Reading a nanobody interface on arsenate reductase

The surface of arsenate reductase that this nanobody comes to cover combines helical faces, short stretches of strand and the loops around them, with charged and nonpolar side chains close together.

Target sequence: MTDFPVTIFHNPKCGTSRNTLAIIEAAGYAPTVVEYLKTGWTLEQLKDLAARTGVGARGLLRVKGTPAEELGLTDPAIADDAILAAMVEHPILVERPIVVTPKGAVLARPKERVLDVLDRQPPADAS

Starting nanobody: DVQLVESGGGLVQAGGSLRVSCAASGRTSSIADMGWFRQAPGKEREFVAAILWYTIITYYADSVKGRFTISRDSAKNTVYLQMNSLKPEDTAVYYCAAIGYGIGRNVGASESYDYWGQGTQVTVSS

Numbering runs sequentially along each chain, without an antibody scheme. The target's helices contribute E44, Q45, D48, L49 and R52, its strands T7, V100 and T101, and its loops T2 to P5 and P102.

Every structure and outcome here is computed, with no assay behind it. Each design is compared with the parent sequence, meaning the best so far. The starting nanobody has no reliable placement on the target, so its contacts are unknown.

Design 1. The substitution is Y to K at position 54, in the binder's CDR2. Compared with the parent sequence, it produces looser predicted binding. A flexible cation replaces an aromatic ring, but no trustworthy pose shows why that matters.

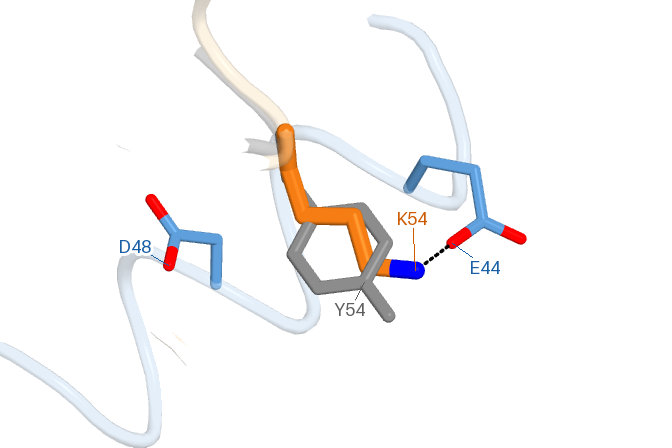
Y to K at position 54 near target E44 and D48, with the old side chain gray, the new one orange and target residues blue. Each close-up shows one of several predicted models, with close polar atoms joined by dashes; the text counts only contacts that most of the models share.

Design 2. The binder takes Y to T at position 59 in CDR2, plus Y to R at 101 and G to L at 104 in CDR3. The target is expected to be bound worse than by the parent sequence. Placement stays uncertain, and no single substitution can be blamed.

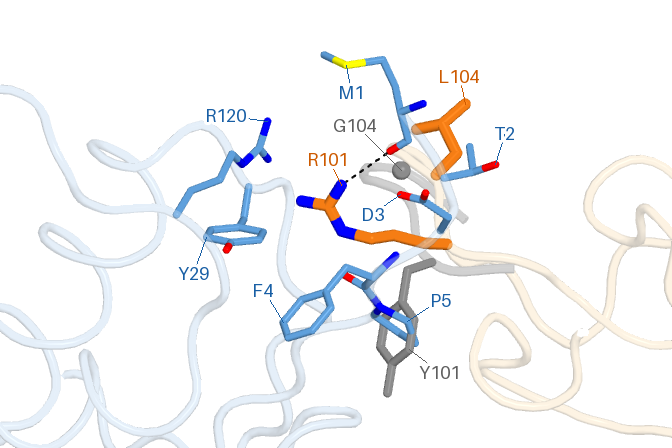
Y to R at position 101 and G to L at 104, with the old binder laid onto the new pose, and target M1 to P5, Y29 and R120.

Design 3. N to R at position 106 puts a long, charged side chain in CDR3. This makes the binder bind worse in the prediction, with no dependable contacts to explain it.

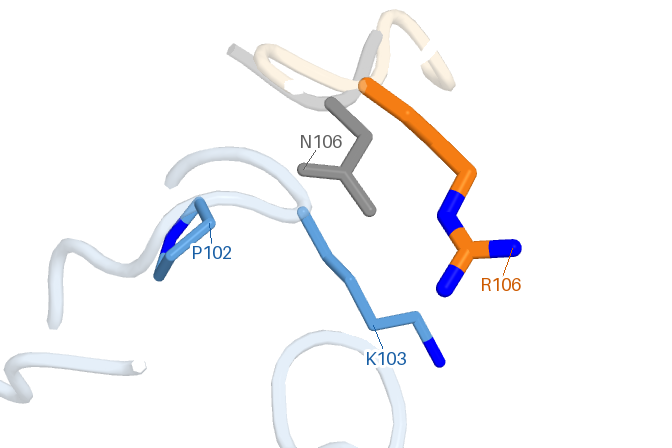
N to R at position 106, with target P102 and K103.

Design 4. This design combines Y to H at position 54, I to V at 57 and R to V at 105. The modelled complex seems more loosely bound. Each side chain shrinks, but their effects cannot be separated.

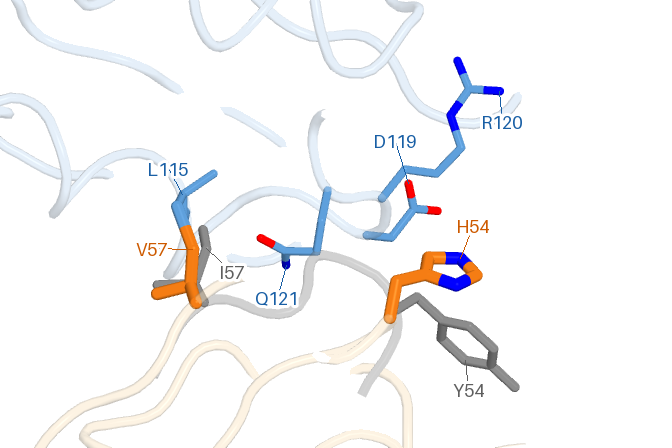
Y to H at position 54 and I to V at 57, with the old binder laid onto the new pose, and target L115, D119, R120 and Q121.

Design 5. D to Q at position 33 removes a negative charge from CDR1. Per the model, this probably lowers affinity. The charge may be useful, although the pose is too uncertain to identify a partner.

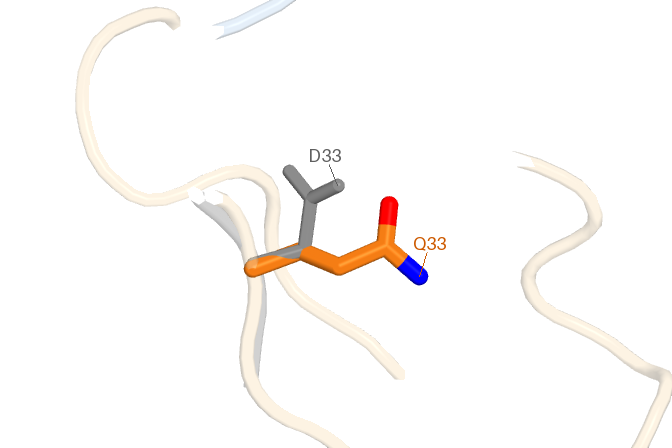
D to Q at position 33, with the old binder laid onto the new pose and no target residue close enough to draw.

Design 6. Y to F at position 54 keeps the ring and drops its hydroxyl. Predicted binding is looser than for the parent sequence. The binder remains unplaced, leaving the cause open.

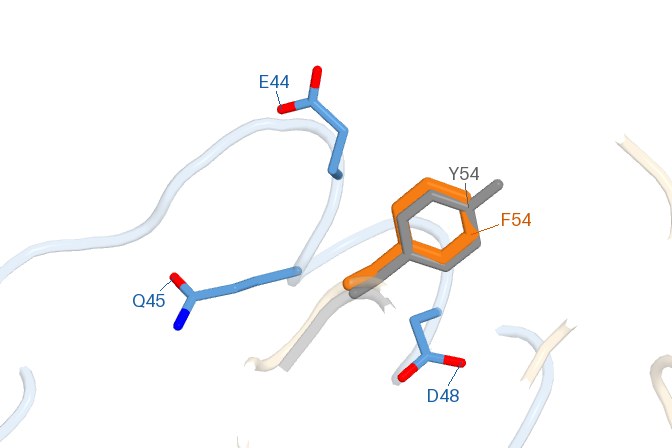
Y to F at position 54, with target E44, Q45 and D48.

Design 7. L to K at position 52 puts a charge on a nonpolar CDR2 site. The target is expected to be bound worse. Lysine is costly to bury, though no firm pose shows burial here.

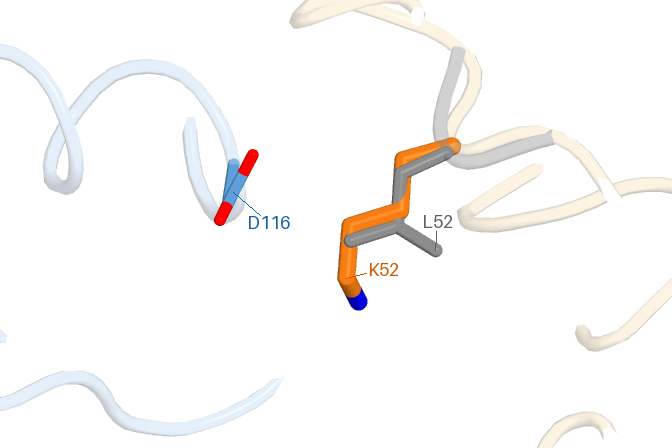
L to K at position 52, with the old binder laid onto the new pose, and target D116.

Design 8. L to F at position 52 exchanges a branched side chain for a ring. The binder is predicted to bind about as before, still without a settled pose. Taken with the lysine result, this suggests that position 52 prefers nonpolar character.

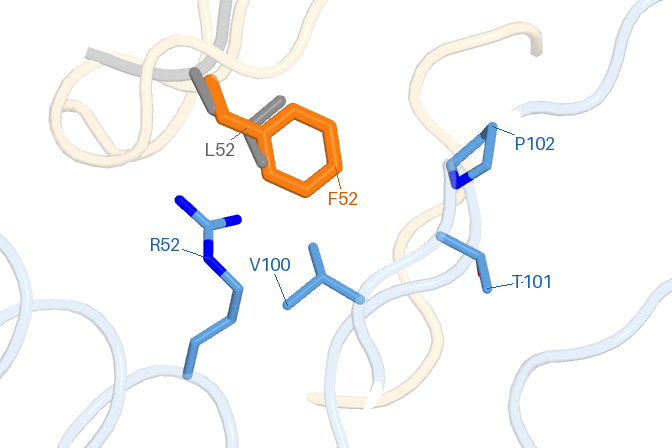
L to F at position 52, with target R52, V100, T101 and P102.

Design 9. The substitution is I to T at position 57, in CDR2. The modelled complex seems more loosely bound. Lost hydrophobic surface is a possible reason, unsupported by any reliable contacts.

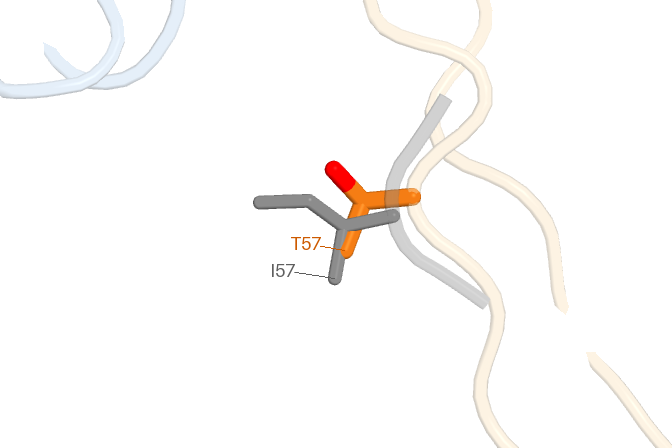
I to T at position 57, with the old binder laid onto the new pose and no target residue close enough to draw.

Design 10. Y to R at position 59 trades a ring for a positive charge. Per the model, affinity probably falls. The pose again offers no explanation, and the starting sequence remains the parent.

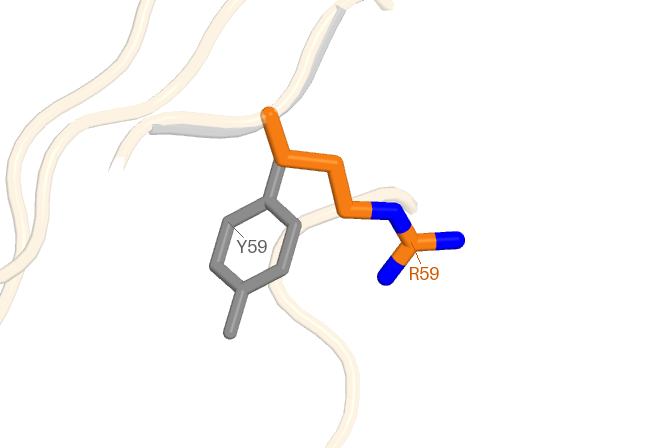
Y to R at position 59, with the old binder laid onto the new pose and no target residue close enough to draw.

Design 11. G to Y at position 108 adds a large side chain to CDR3. It produces tighter predicted binding, and this design becomes the parent sequence. The binder now has a defined pose, with Y108 lying against target T2, D3 and P102 and hydrogen bonding to the D3 backbone. The ring plausibly anchors CDR3 between two target loops.

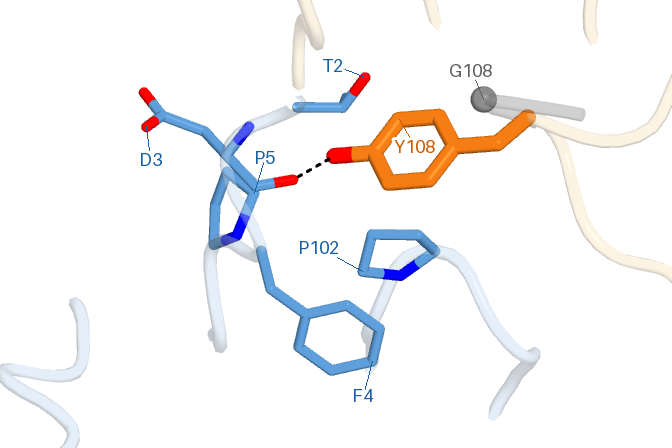
G to Y at position 108, with target T2 to P5 and P102.

Design 12. Next is V to W at position 107, where valine rests on target P102 and shares a backbone hydrogen bond with it. The target is expected to be bound far worse. The defined pose is lost, perhaps because the indole cannot fit so close to the target's main chain.

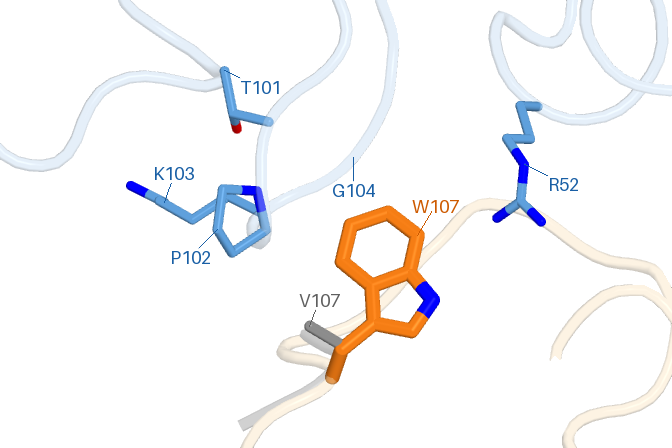
V to W at position 107, with target R52 and T101 to G104.

Design 13. The binder takes I to E at position 103, V to L at 107 and Y to N at 108. I103 only grazes target A51 to G54, while V107 and Y108 both lean on P102. These substitutions make predicted binding worse, and placement becomes unreliable. Disturbing both P102 contacts is a likely cause, but the added charge could also contribute.

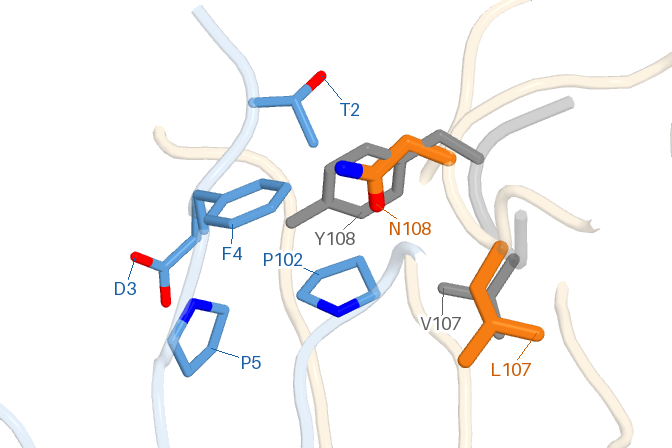
Y to N at position 108 and V to L at 107, with target T2 to P5 and P102.

Design 14. The substitution is T to L at position 55, whose threonine only brushes target F9, Q45, D48 and L49. The modelled complex seems far more tightly bound, making this the new parent sequence. L55 nestles against target Q45, D48, L49 and V100. Its longer, nonpolar side chain probably fills a hollow between helix and strand that threonine cannot.

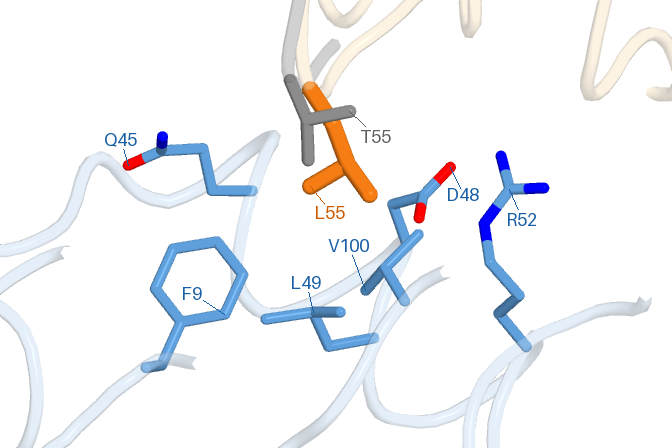
T to L at position 55, with target F9, Q45, D48, L49, R52 and V100.

Design 15. Y to G at position 108 removes the ring that meets target T2, D3 and P102. Per the model, this probably lowers affinity. Glycine keeps no lasting contact, so the tyrosine appears to matter even with L55 present.

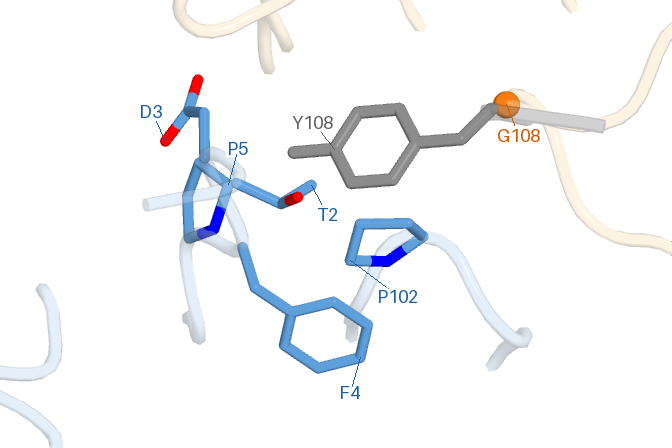
Y to G at position 108, with target T2 to P5 and P102.

Design 16. V to F at position 107 changes the side chain resting on target P102. It produces much looser predicted binding. F107 retains that packing and the backbone hydrogen bond, and binder I103 gains contact with target G54. However, binder Y101 loses its hydrogen bond to target D48, and Y108 its packing on D3. As with tryptophan, extra bulk may displace the loop.

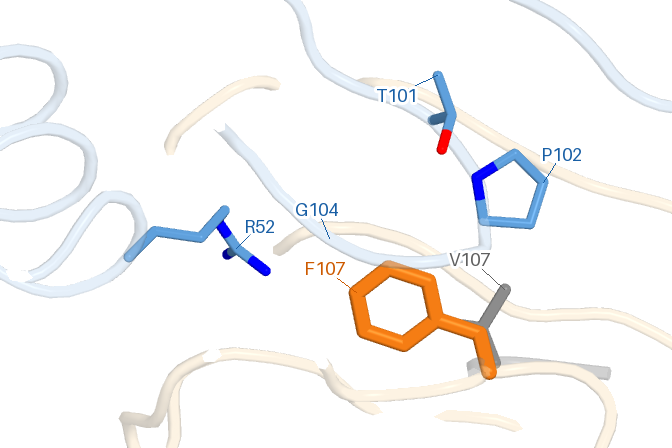
V to F at position 107, with target R52, T101, P102 and G104.

Design 17. This design combines L to T at position 55, G to L at 104 and N to G at 106. Binder L55 sits against target Q45, D48, L49 and V100, binder G104 has no stable contact, and N106 skims P102 and K103. The target is expected to be bound far worse. T55 packs only on L49, while L104 and G106 make glancing contacts and binder Y59 gains packing on target T101. Given design 14, losing L55 is the likeliest cause, though it is not isolated here.

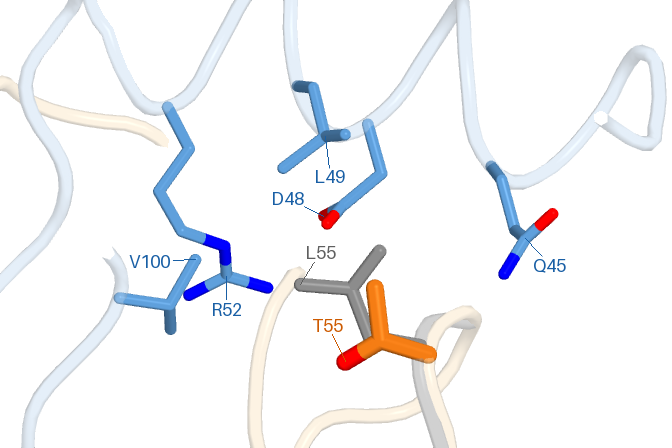
L to T at position 55, with target Q45, D48, L49, R52 and V100.

Design 18. The binder takes Y to F at position 54, I to R at 99 and G to L at 104. Y54 lies against target E44 and D48, and the other two have no consistent contact. Together the substitutions make predicted binding better, and all are carried forward. F54 keeps the same partners, L104 lightly touches target K103 to V106, D116 and V117, and R99 lies near target R52, a normally unfavorable pairing. Binder Y59 gains packing on target T101 and Y101 on R52, while Y108 loses it on D3. The interface may have resettled, but no substitution earns individual credit, especially as F54 alone fared worse in the starting sequence.

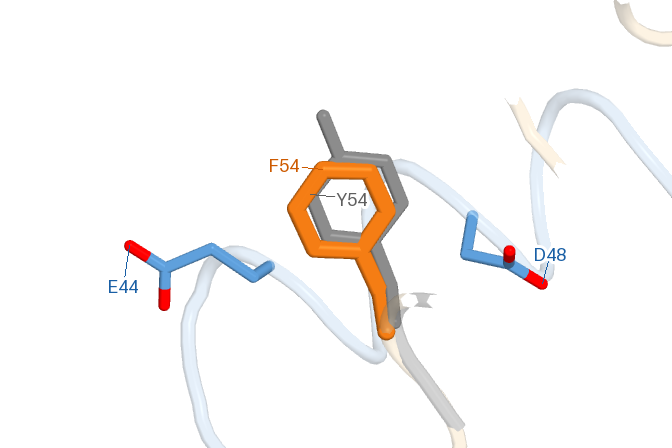
Y to F at position 54, with target E44 and D48.

Design 18 is the best overall, carrying F54, L55, R99, L104 and Y108. It has a confidently modelled interface and far better predicted binding than the start.

Final nanobody: DVQLVESGGGLVQAGGSLRVSCAASGRTSSIADMGWFRQAPGKEREFVAAILWFLIITYYADSVKGRFTISRDSAKNTVYLQMNSLKPEDTAVYYCAARGYGILRNVYASESYDYWGQGTQVTVSS

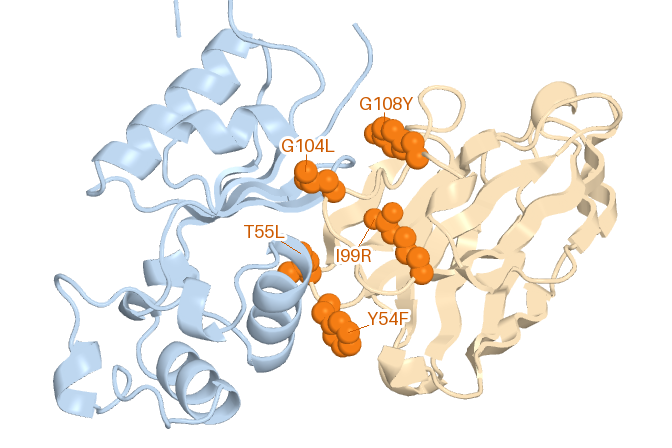
The whole final complex, with the target pale blue, the binder pale orange and side chains that differ from the start as orange spheres.

The predictions most clearly favor leucine at binder position 55, against target L49 and V100, and tyrosine at 108, which ends up against target F4 and P102. Position 107 favors compact valine, with its backbone bonded to P102.

Around the target's helix, the model places binder D33 in a salt bridge with R52, nonpolar L52 against that same arginine, and a ring at 54 over E44 and D48. Binder Y101 hydrogen bonds to D48 and packs on A51 and R52. Along the strands and loops, binder I57 covers T7 and V100, Y59 covers P5, T101 and P102 while bonding to the T101 backbone, and framework K65 pairs with D3. These contacts have less direct support from the substitutions.

The predictions disfavor aromatic bulk at 107, threonine at 55 and glycine at 108. With less certainty, since those designs lack reliable poses, they also disfavor removing the charge at 33, threonine at 57, and positive charges at 52, 54, 59 or 106.